# Tuning a nanobody against a homing endonuclease domain protein

The target is a DOD-type homing endonuclease domain-containing protein from Candidatus Nealsonbacteria, possibly just one domain of it.

Target: MKPQGKLIKWNPRIAYIVGLITTDGNLSSDARHPEITSNDIQLLNTAKKCLGIRNKITPKLSGFTKEKSCYRIQFGNVILYKWLCGIGLMPHKTRRLKSLKIPNKYFFDFLRGHLDGDGCIRKFMDPVYPNAQRLYIAFNSASFSHINWLKRKIKSLANINGFMMKNNTIFCLTYAKKESMLLIPHLYPPNRKIPLLKRKYKIVKEFLTPR

Starting nanobody: QVQLVESGGGPVEAGGSLRLSCAASGRTSRILAMAWFRQAPGKEREFLSVLILQVNLVSIADSVKGRFTMSRDPAKITVYLQMNGLKPEDTAVYYCAAKGYYSTGSYNDPSAYDDWGQGTQVTVSS

The predicted pose of the binder on its target:
């Protein structure tokens, strides 16, 4: 656990963590304990490295089934908690989340965290051109205000258009075909040691050319 | 810092062809995209084409689509502009530009590009 009282400065690692907390995280009602949950141990180990903490990854059981699963890290950090609230995060954020105060320089590091937390990456054969593989990338949120803010930021910073759809109670911002190809260089710049979820990157890597 | 060196310009007769090249050196790992622009006397810089390196995706301006094509050397950071069916109104200084991963703005906006070559003159005679 990092010492209390340290100033938090924006960098690619903390921006990625903000993306994870936005999706897979929680801010406790006691104003002291950020938490990140995931089915992916590699994701949580990456989060520990970004935060510089040694907190244990523990299983989290469903109240209904008792067997399953996800895993979590929880850590006490009042300074980080308050800093996250200043950005626009809050307890019980599922439908309330709006825009976040993310510096433009780190927005795509934040977006990679968002993707790794709740996003979807798939490849599929194009139904019109059957020899062409296409990449599908989606960002998900139960908050329209939040997902629409993502759409506008991506358009503003990179001039890439996504399309919005609603699946049950979740809004999905989707980038496919040309738009996904325009987006992935921003999410995965070359020759950098960046935090990421390996299983999602493995799919994207098939669409990247070597330098 | 990225250095860009254009070559291949010069005089050409109407209907002719030229191939411009732009070699990038320096911190080339920072390059997201390379683009061609041109500037005729008394006019603003005009977007012609862009290639996004990591995904090998090319976009070409409508004004030159069908006559100009853009490509890259598969082994290094060098891009080409093949110009066919040249007309006197294609007379301009042609610029290569590089856009970094952290620059903002559209690919067709000159202000979104961090590094520029010095330009190569193309003169199309009638």
């Amino acid at each position: 656990m990092k010492p209390q009282g340290k100033l938090i400065k924006w960098n690619p690692r903390i921006a990625y963590i903000v993306g994870l907390i936005t999706t897979d995280g929680n801010l406790s009602s006691d104003a002291r304990h950020p938490e990140i949950t995931s089915n992916d141990i590699q994701l949580l180990n990456t989060a520990k490295k970004c935060l510089g903490i040694r907190n244990k990854i523990t299983p989290k059981l469903s109240g209904f089934t008792k067997e399953k699963s996800c895993y979590r890290i929880q850590f006490g950090n009042v300074i980080l908690y308050k800093w996250l609230c200043g950005i626009g995060l809050m307890p019980h954020k599922t439908r309330r989340l709006k825009s976040l105060k993310i510096p433009n320089k780190y927005f795509f590091d934040f977006l990679r965290g968002h993707l790794d937390g709740d996003g979807c990456i798939r490849k599929f054969m194009d139904p019109v051109y059957p020899n062409a593989q296409r990449l599908y990338i989606a960002f998900n949120s139960a908050s329209f205000s939040h997902i629409n803010w993502l759409k506008r930021k991506i358009k503003s910073l990179a001039n890439i258009n996504g399309f919005m759809m609603k699946n049950n109670t979740i809004f999905c911002l989707t980038y496919a075909k040309k738009e996904s190809m325009l987006l992935i260089p921003h999410l995965y710049p070359p020759n950098r040691k960046i935090p990421l979820l390996k299983r999602k990157y493995k799919i994207v890597k098939e669409f990247l050319t070597p330098r | 810092q990225v250095q860009l060196v254009e070559s291949g310009g010069g005089p050409v007769e109407a209907g002719g062809s030229l191939r411009l090249s732009c070699a990038a050196s320096g911190r080339t790992s920072r390059i997201l995209a390379m683009a061609w622009f041109r500037q005729a006397p008394g006019k603003e810089r005009e977007f012609l084409s862009v290639l996004i390196l990591q995904v090998n995706l090319v976009s070409i301006a409508d004004s030159v689509k069908g006559r100009f094509t853009m490509s890259r050397d598969p082994a290094k950071i060098t891009v080409y502009l093949q110009m066919n069916g040249l007309k006197p109104e294609d007379t301009a200084v042609y610029y290569c530009a590089a856009k970094g991963y952290y620059s903002t703005g559209s690919y067709n906006d000159p202000s979104a590009y961090d590094d520029w070559g010095q330009g190569t003159q193309v003169t199309v005679s009638s």

The site centres on the target's helical Met181 to Leu187 and the following loop, flanked by its C-terminal tail and by patches around Lys105 and Asn159. The nanobody, numbered sequentially along its chain, meets it with all three binding loops, CDR1 to CDR3. Every structure and binding effect here comes from a computer model's assessment of the interface, not from measurement. Each variant is built on the best design so far, the incumbent, and compared with it.

## 1. S29P and Q54V

What happens with proline in CDR1 and valine in CDR2?

Result: The variant is predicted to bind more weakly. Originally the binder's Ser29 touches target Asn191, while its Gln54 lies against Pro185, Pro190 and Leu208 and hydrogen-bonds to Tyr188 and Thr209. The variant cannot be placed reliably, and neither change can be blamed individually.

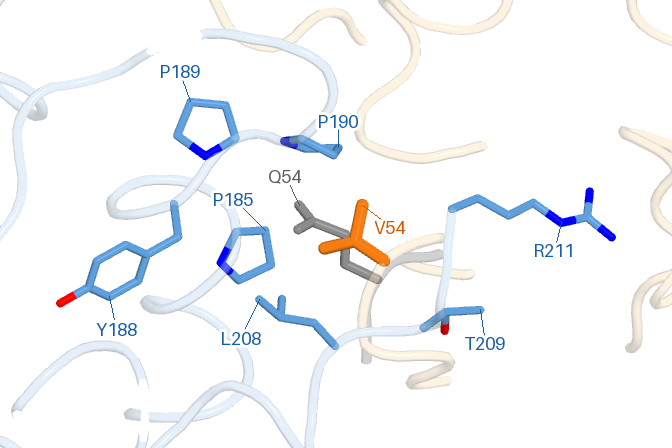
Q54V near target Pro185, Tyr188 and Thr209, with the old side chain gray, the new one orange and target residues blue. In every panel, a dashed line is a polar contact in that particular model; the text counts only contacts that most of the models share.

## 2. L53Y

How does a larger, aromatic side chain fare at CDR2 position 53?

Result: It is inferior by the score. The binder's Leu53 bonds through its backbone to target Thr209. Tyrosine could in principle do the same, but the model settles on no trustworthy arrangement, so contacts cannot explain the loss.

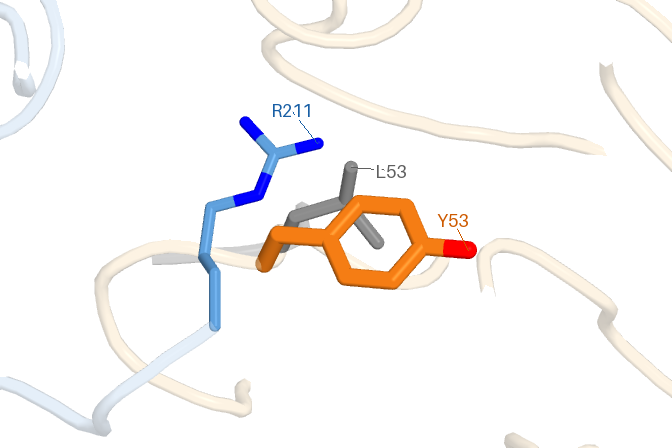
L53Y with target Arg211.

## 3. I31G and S103R

What about glycine in CDR1 together with arginine in CDR3?

Result: Weaker binding is predicted, and the starting design stays. The binder's Ile31 makes a backbone hydrogen bond to target Arg211, whereas Ser103 has no consistent partner. Glycine might loosen CDR1, but with two changes and an uncertain placement, the cause stays open.

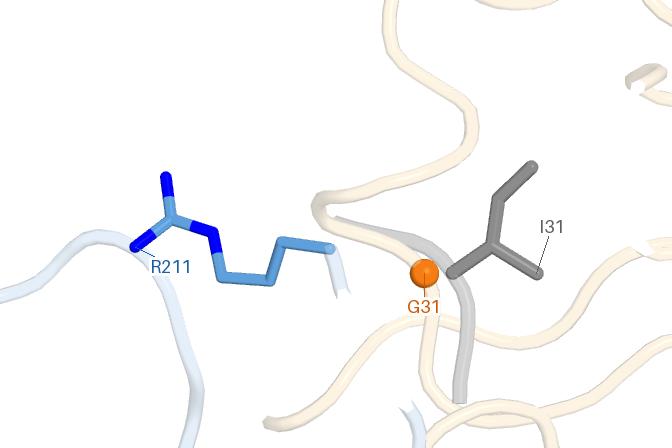
I31G with target Arg211.

## 4. L32I

Does it matter where the side chain branches at CDR1 position 32?

Result: The variant is predicted to bind more tightly and becomes the incumbent. Leucine touches target Pro185, while isoleucine reaches Pro190 too, so its shape may suit these nonpolar rings better. Elsewhere, the binder's Ile52 gains target Leu182, though its Tyr101 leaves both prolines.

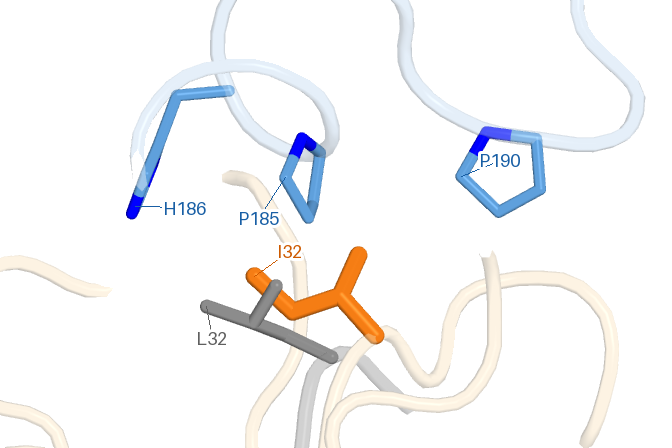
L32I with target Pro185, His186 and Pro190.

## 5. I52W

What does tryptophan do at CDR2 position 52?

Result: Superior by the score, I52W is carried forward. Like isoleucine, it rests on target Leu182 and Pro185, but it adds His186, plausibly because a broad ring covers more of the helix. In CDR3, the binder's Tyr107 gains a hydrogen bond to target Asn159, while contacts with target Leu157 disappear.

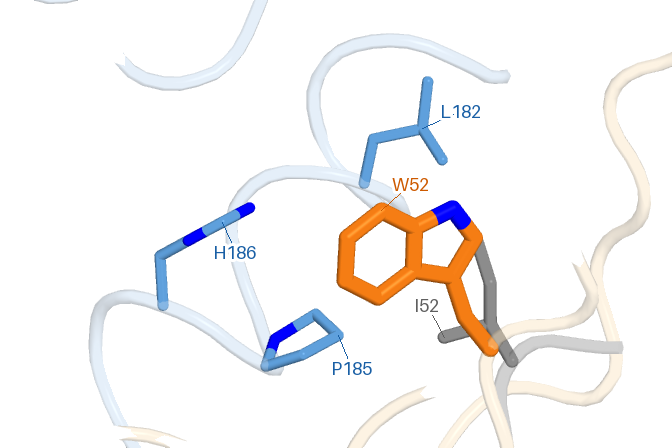
I52W with target Leu182, Pro185 and His186.

## 6. L57I

And isoleucine for leucine at CDR2 position 57?

Result: Predicted binding is tighter, making this the incumbent. The side chain keeps target Met181 and Leu182 and adds Lys178, whose long hydrocarbon stem can serve as a packing surface. The binder's Val55 also regains target Pro185, suggesting that the loop sits more snugly.

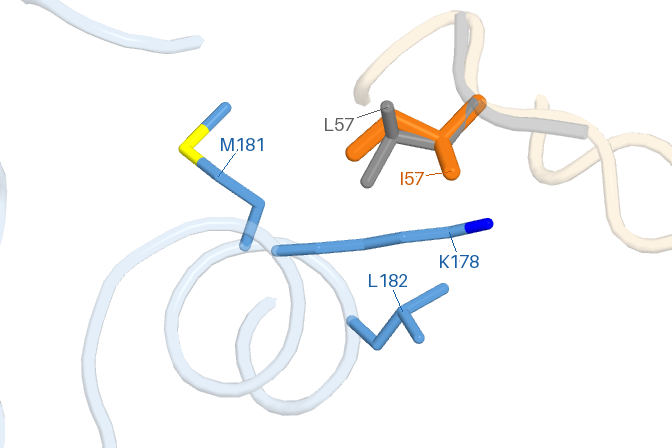
L57I with target Lys178, Met181 and Leu182.

## 7. Y102Q

What follows when CDR3's Tyr102 becomes glutamine?

Result: The variant is predicted to bind far more weakly. Tyrosine nestles against target Pro12, Lys105, Tyr106 and Asp109, and hydrogen-bonds to that aspartate. Glutamine, polar but ringless, keeps only Lys105. The neighbouring binder residue Tyr101 also loses the hydrogen bonds it makes in the incumbent, to target Arg112 and the His186 backbone.

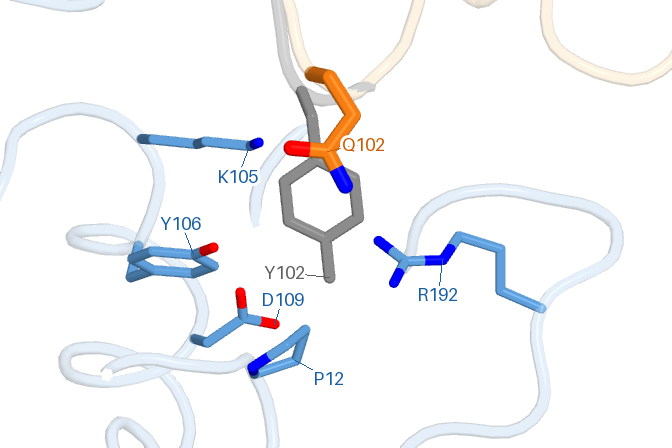
Y102Q with target Pro12, Lys105, Tyr106 and Asp109.

## 8. Y102E

How does a negative charge fare at the same position?

Result: This variant is far inferior by the score. Glutamate holds none of tyrosine's contacts steadily, and the binder's Tyr101 again loses both bonds. Target Lys105 might attract the charge, but Asp109 would be expected to repel it.

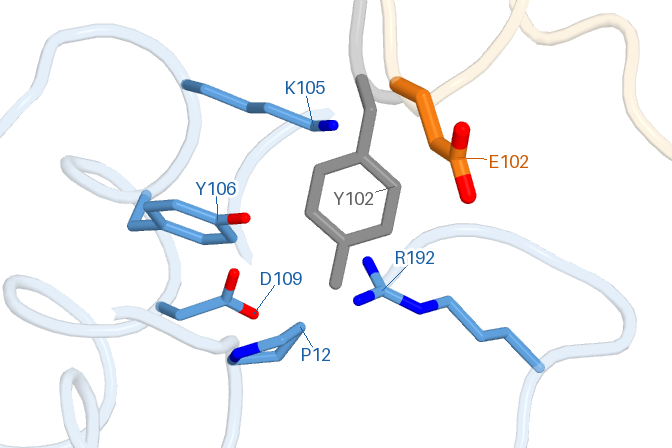
Y102E with target Lys105, Asp109 and Arg192.

## 9. Y102W

What if position 102 carries a different aromatic ring?

Result: Much weaker binding is predicted, so Tyr102 stays. Tryptophan finds no lasting contact, and the same two bonds from the binder's Tyr101 vanish. Taken together, the three substitutions suggest that this patch needs tyrosine's particular size, with a hydroxyl placed to meet target Asp109.

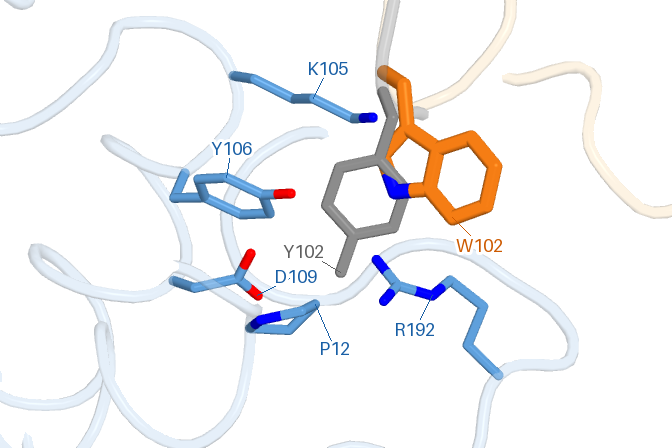
Y102W with target Pro12, Tyr106 and Asp109.

## 10. Q54V

What does valine at CDR2 position 54 do on its own?

Result: The variant scores as far inferior. Valine retains target Pro185, Pro190 and backbone bonding to Thr209, but has no amide to bond with the Tyr188 backbone. That missing link probably matters, although the binder's Tyr102 also loses target Asp109, and its Ile57 loses Lys178.

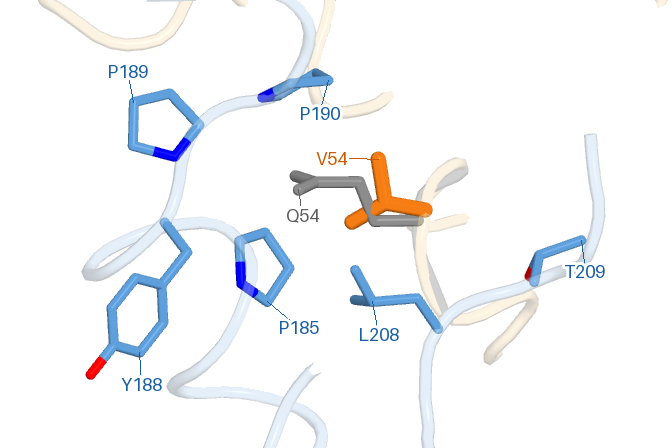
Q54V with target Pro185, Tyr188, Pro190 and Thr209.

## 11. Y101L

How does leucine compare with tyrosine at CDR3 position 101?

Result: It is predicted to bind much more weakly. Tyrosine lies against target His186 and Pro189 and hydrogen-bonds to Arg112 and the His186 backbone. Leucine touches only Pro189 and Arg192, and the binder's Tyr102 loses its bond to target Asp109. Losing hold of His186 may unsettle this part of CDR3.

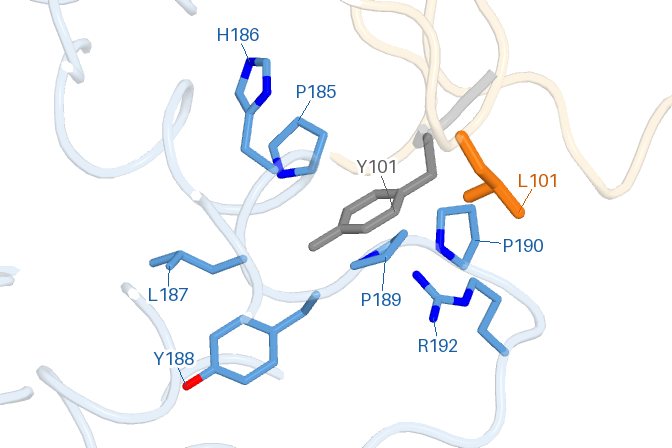
Y101L with target His186, Pro189 and Arg192.

## 12. W52L and Y101F

What comes of leucine at CDR2 position 52 combined with phenylalanine at 101?

Result: By the score the pair is far inferior, and the incumbent stands. The binder's Leu52 keeps target Leu182 and Pro185 but drops His186. Its Phe101, lacking a hydroxyl, loses tyrosine's bonds and touches just Pro189 and Arg192. Both positions thus leave His186, but their separate costs are unknown.

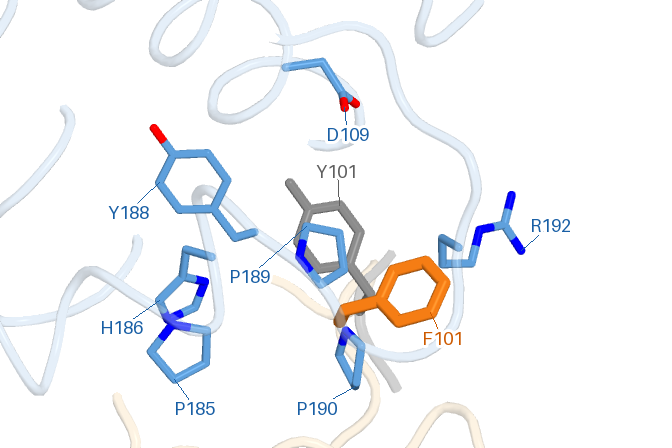
Y101F with target His186, Pro189 and Arg192.

## 13. R30E and Y101F

And phenylalanine at 101 combined with glutamate at CDR1 position 30?

Result: This variant is predicted to bind more tightly and takes over as incumbent. With Trp52 present, the binder's Phe101 lies along the whole target stretch from Pro185 to Pro189, including His186. Broad packing may compensate for the lost hydrogen bonds. Position 30 only grazes target Pro190 before and after, yet charge can act at a distance, so neither change earns sole credit.

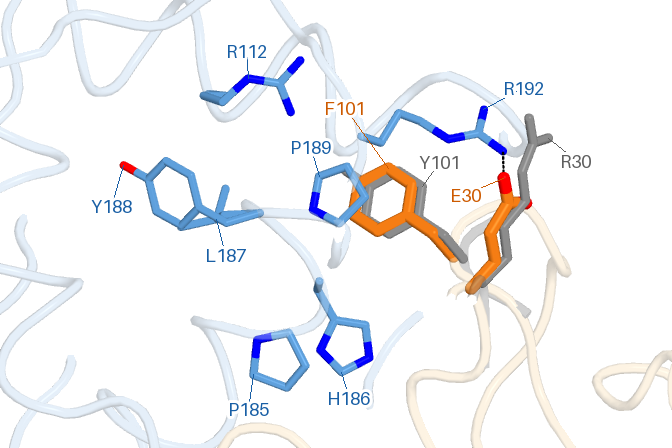
Y101F and R30E, with target Arg112 and Pro185 to Pro189.

## 14. Y107T

What happens with threonine at CDR3 position 107?

Result: The variant is inferior by the score and is set aside. The binder's Tyr107 both leans on target Asn159 and hydrogen-bonds to it, while threonine makes no stable contact. It too has a hydroxyl, but probably lacks the reach.

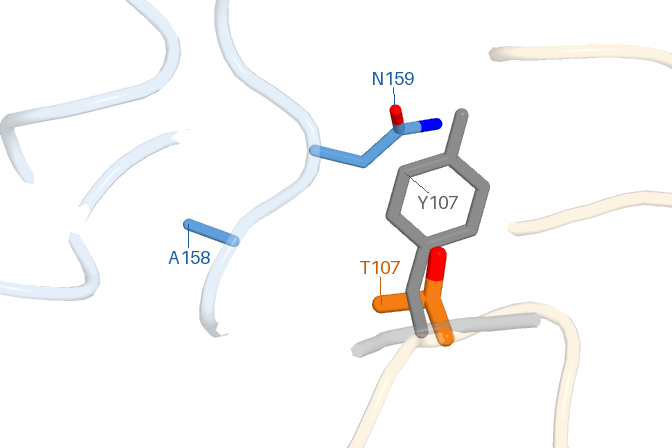
Y107T with target Ala158 and Asn159.

## 15. Q54V

How does valine at 54 behave now that the binder carries Glu30 and Phe101?

Result: Predicted binding is again far weaker. Valine loses the bond to the target's Tyr188 backbone and trades Pro190 for Leu208. The binder's Leu53 also loses its bond to target Thr209, and its Phe101 leaves Tyr188. Seeing the Tyr188 bond vanish in both backgrounds strengthens the inference that glutamine's amide matters.

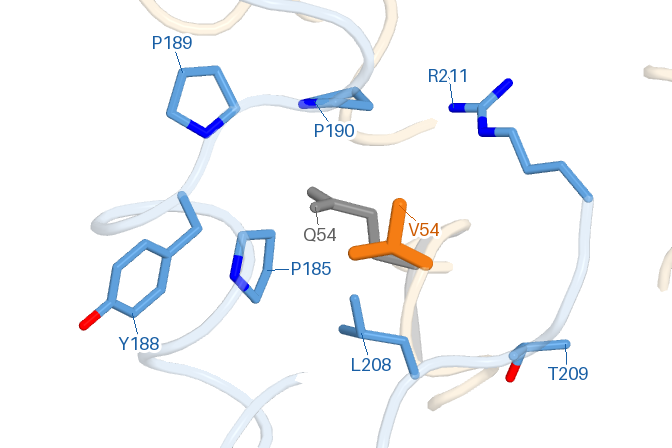
Q54V with target Pro185, Tyr188, Leu208 and Thr209.

## What the target wants

The best design is variant 13, carrying R30E, L32I, I52W, L57I and Y101F. It is predicted to bind far more tightly than the start, with a confidently modelled interface.

Final nanobody: QVQLVESGGGPVEAGGSLRLSCAASGRTSEIIAMAWFRQAPGKEREFLSVLWLQVNIVSIADSVKGRFTMSRDPAKITVYLQMNGLKPEDTAVYYCAAKGFYSTGSYNDPSAYDDWGQGTQVTVSS

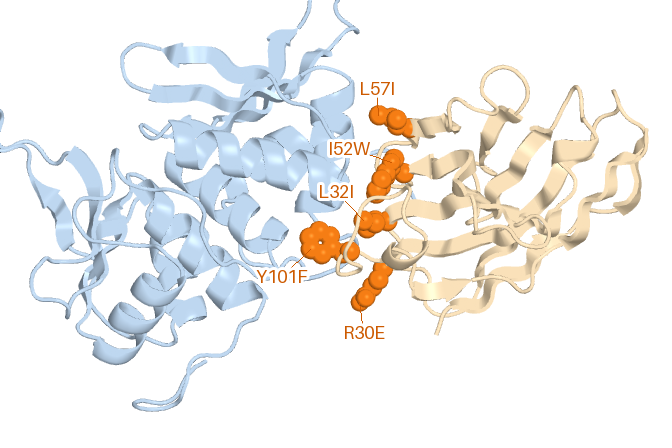
The final complex, with the target pale blue, the binder pale orange and side chains that differ from the start as orange spheres.

The predictions favor close nonpolar coverage of the target from Lys178 to Pro190. On the binder, that means isoleucine at 32 and 57, a broad tryptophan at 52, and an aromatic ring at 101 that stays against target His186. Phenylalanine is favored there only in the design that also has Glu30 and Trp52.

They also favor polar groups with the right reach: the binder's Gln54 for the target's Tyr188 backbone, Tyr102 for Asp109, and Tyr107 for Asn159. Backbone bonds from binder positions 28, 31, 53 and 54 hold the target's tail at Thr209 and Arg211.

The predictions argue against valine at 54, leucine at 101, and glutamine, glutamate or tryptophan at 102, all at large cost, and less strongly against tyrosine at 53 or threonine at 107.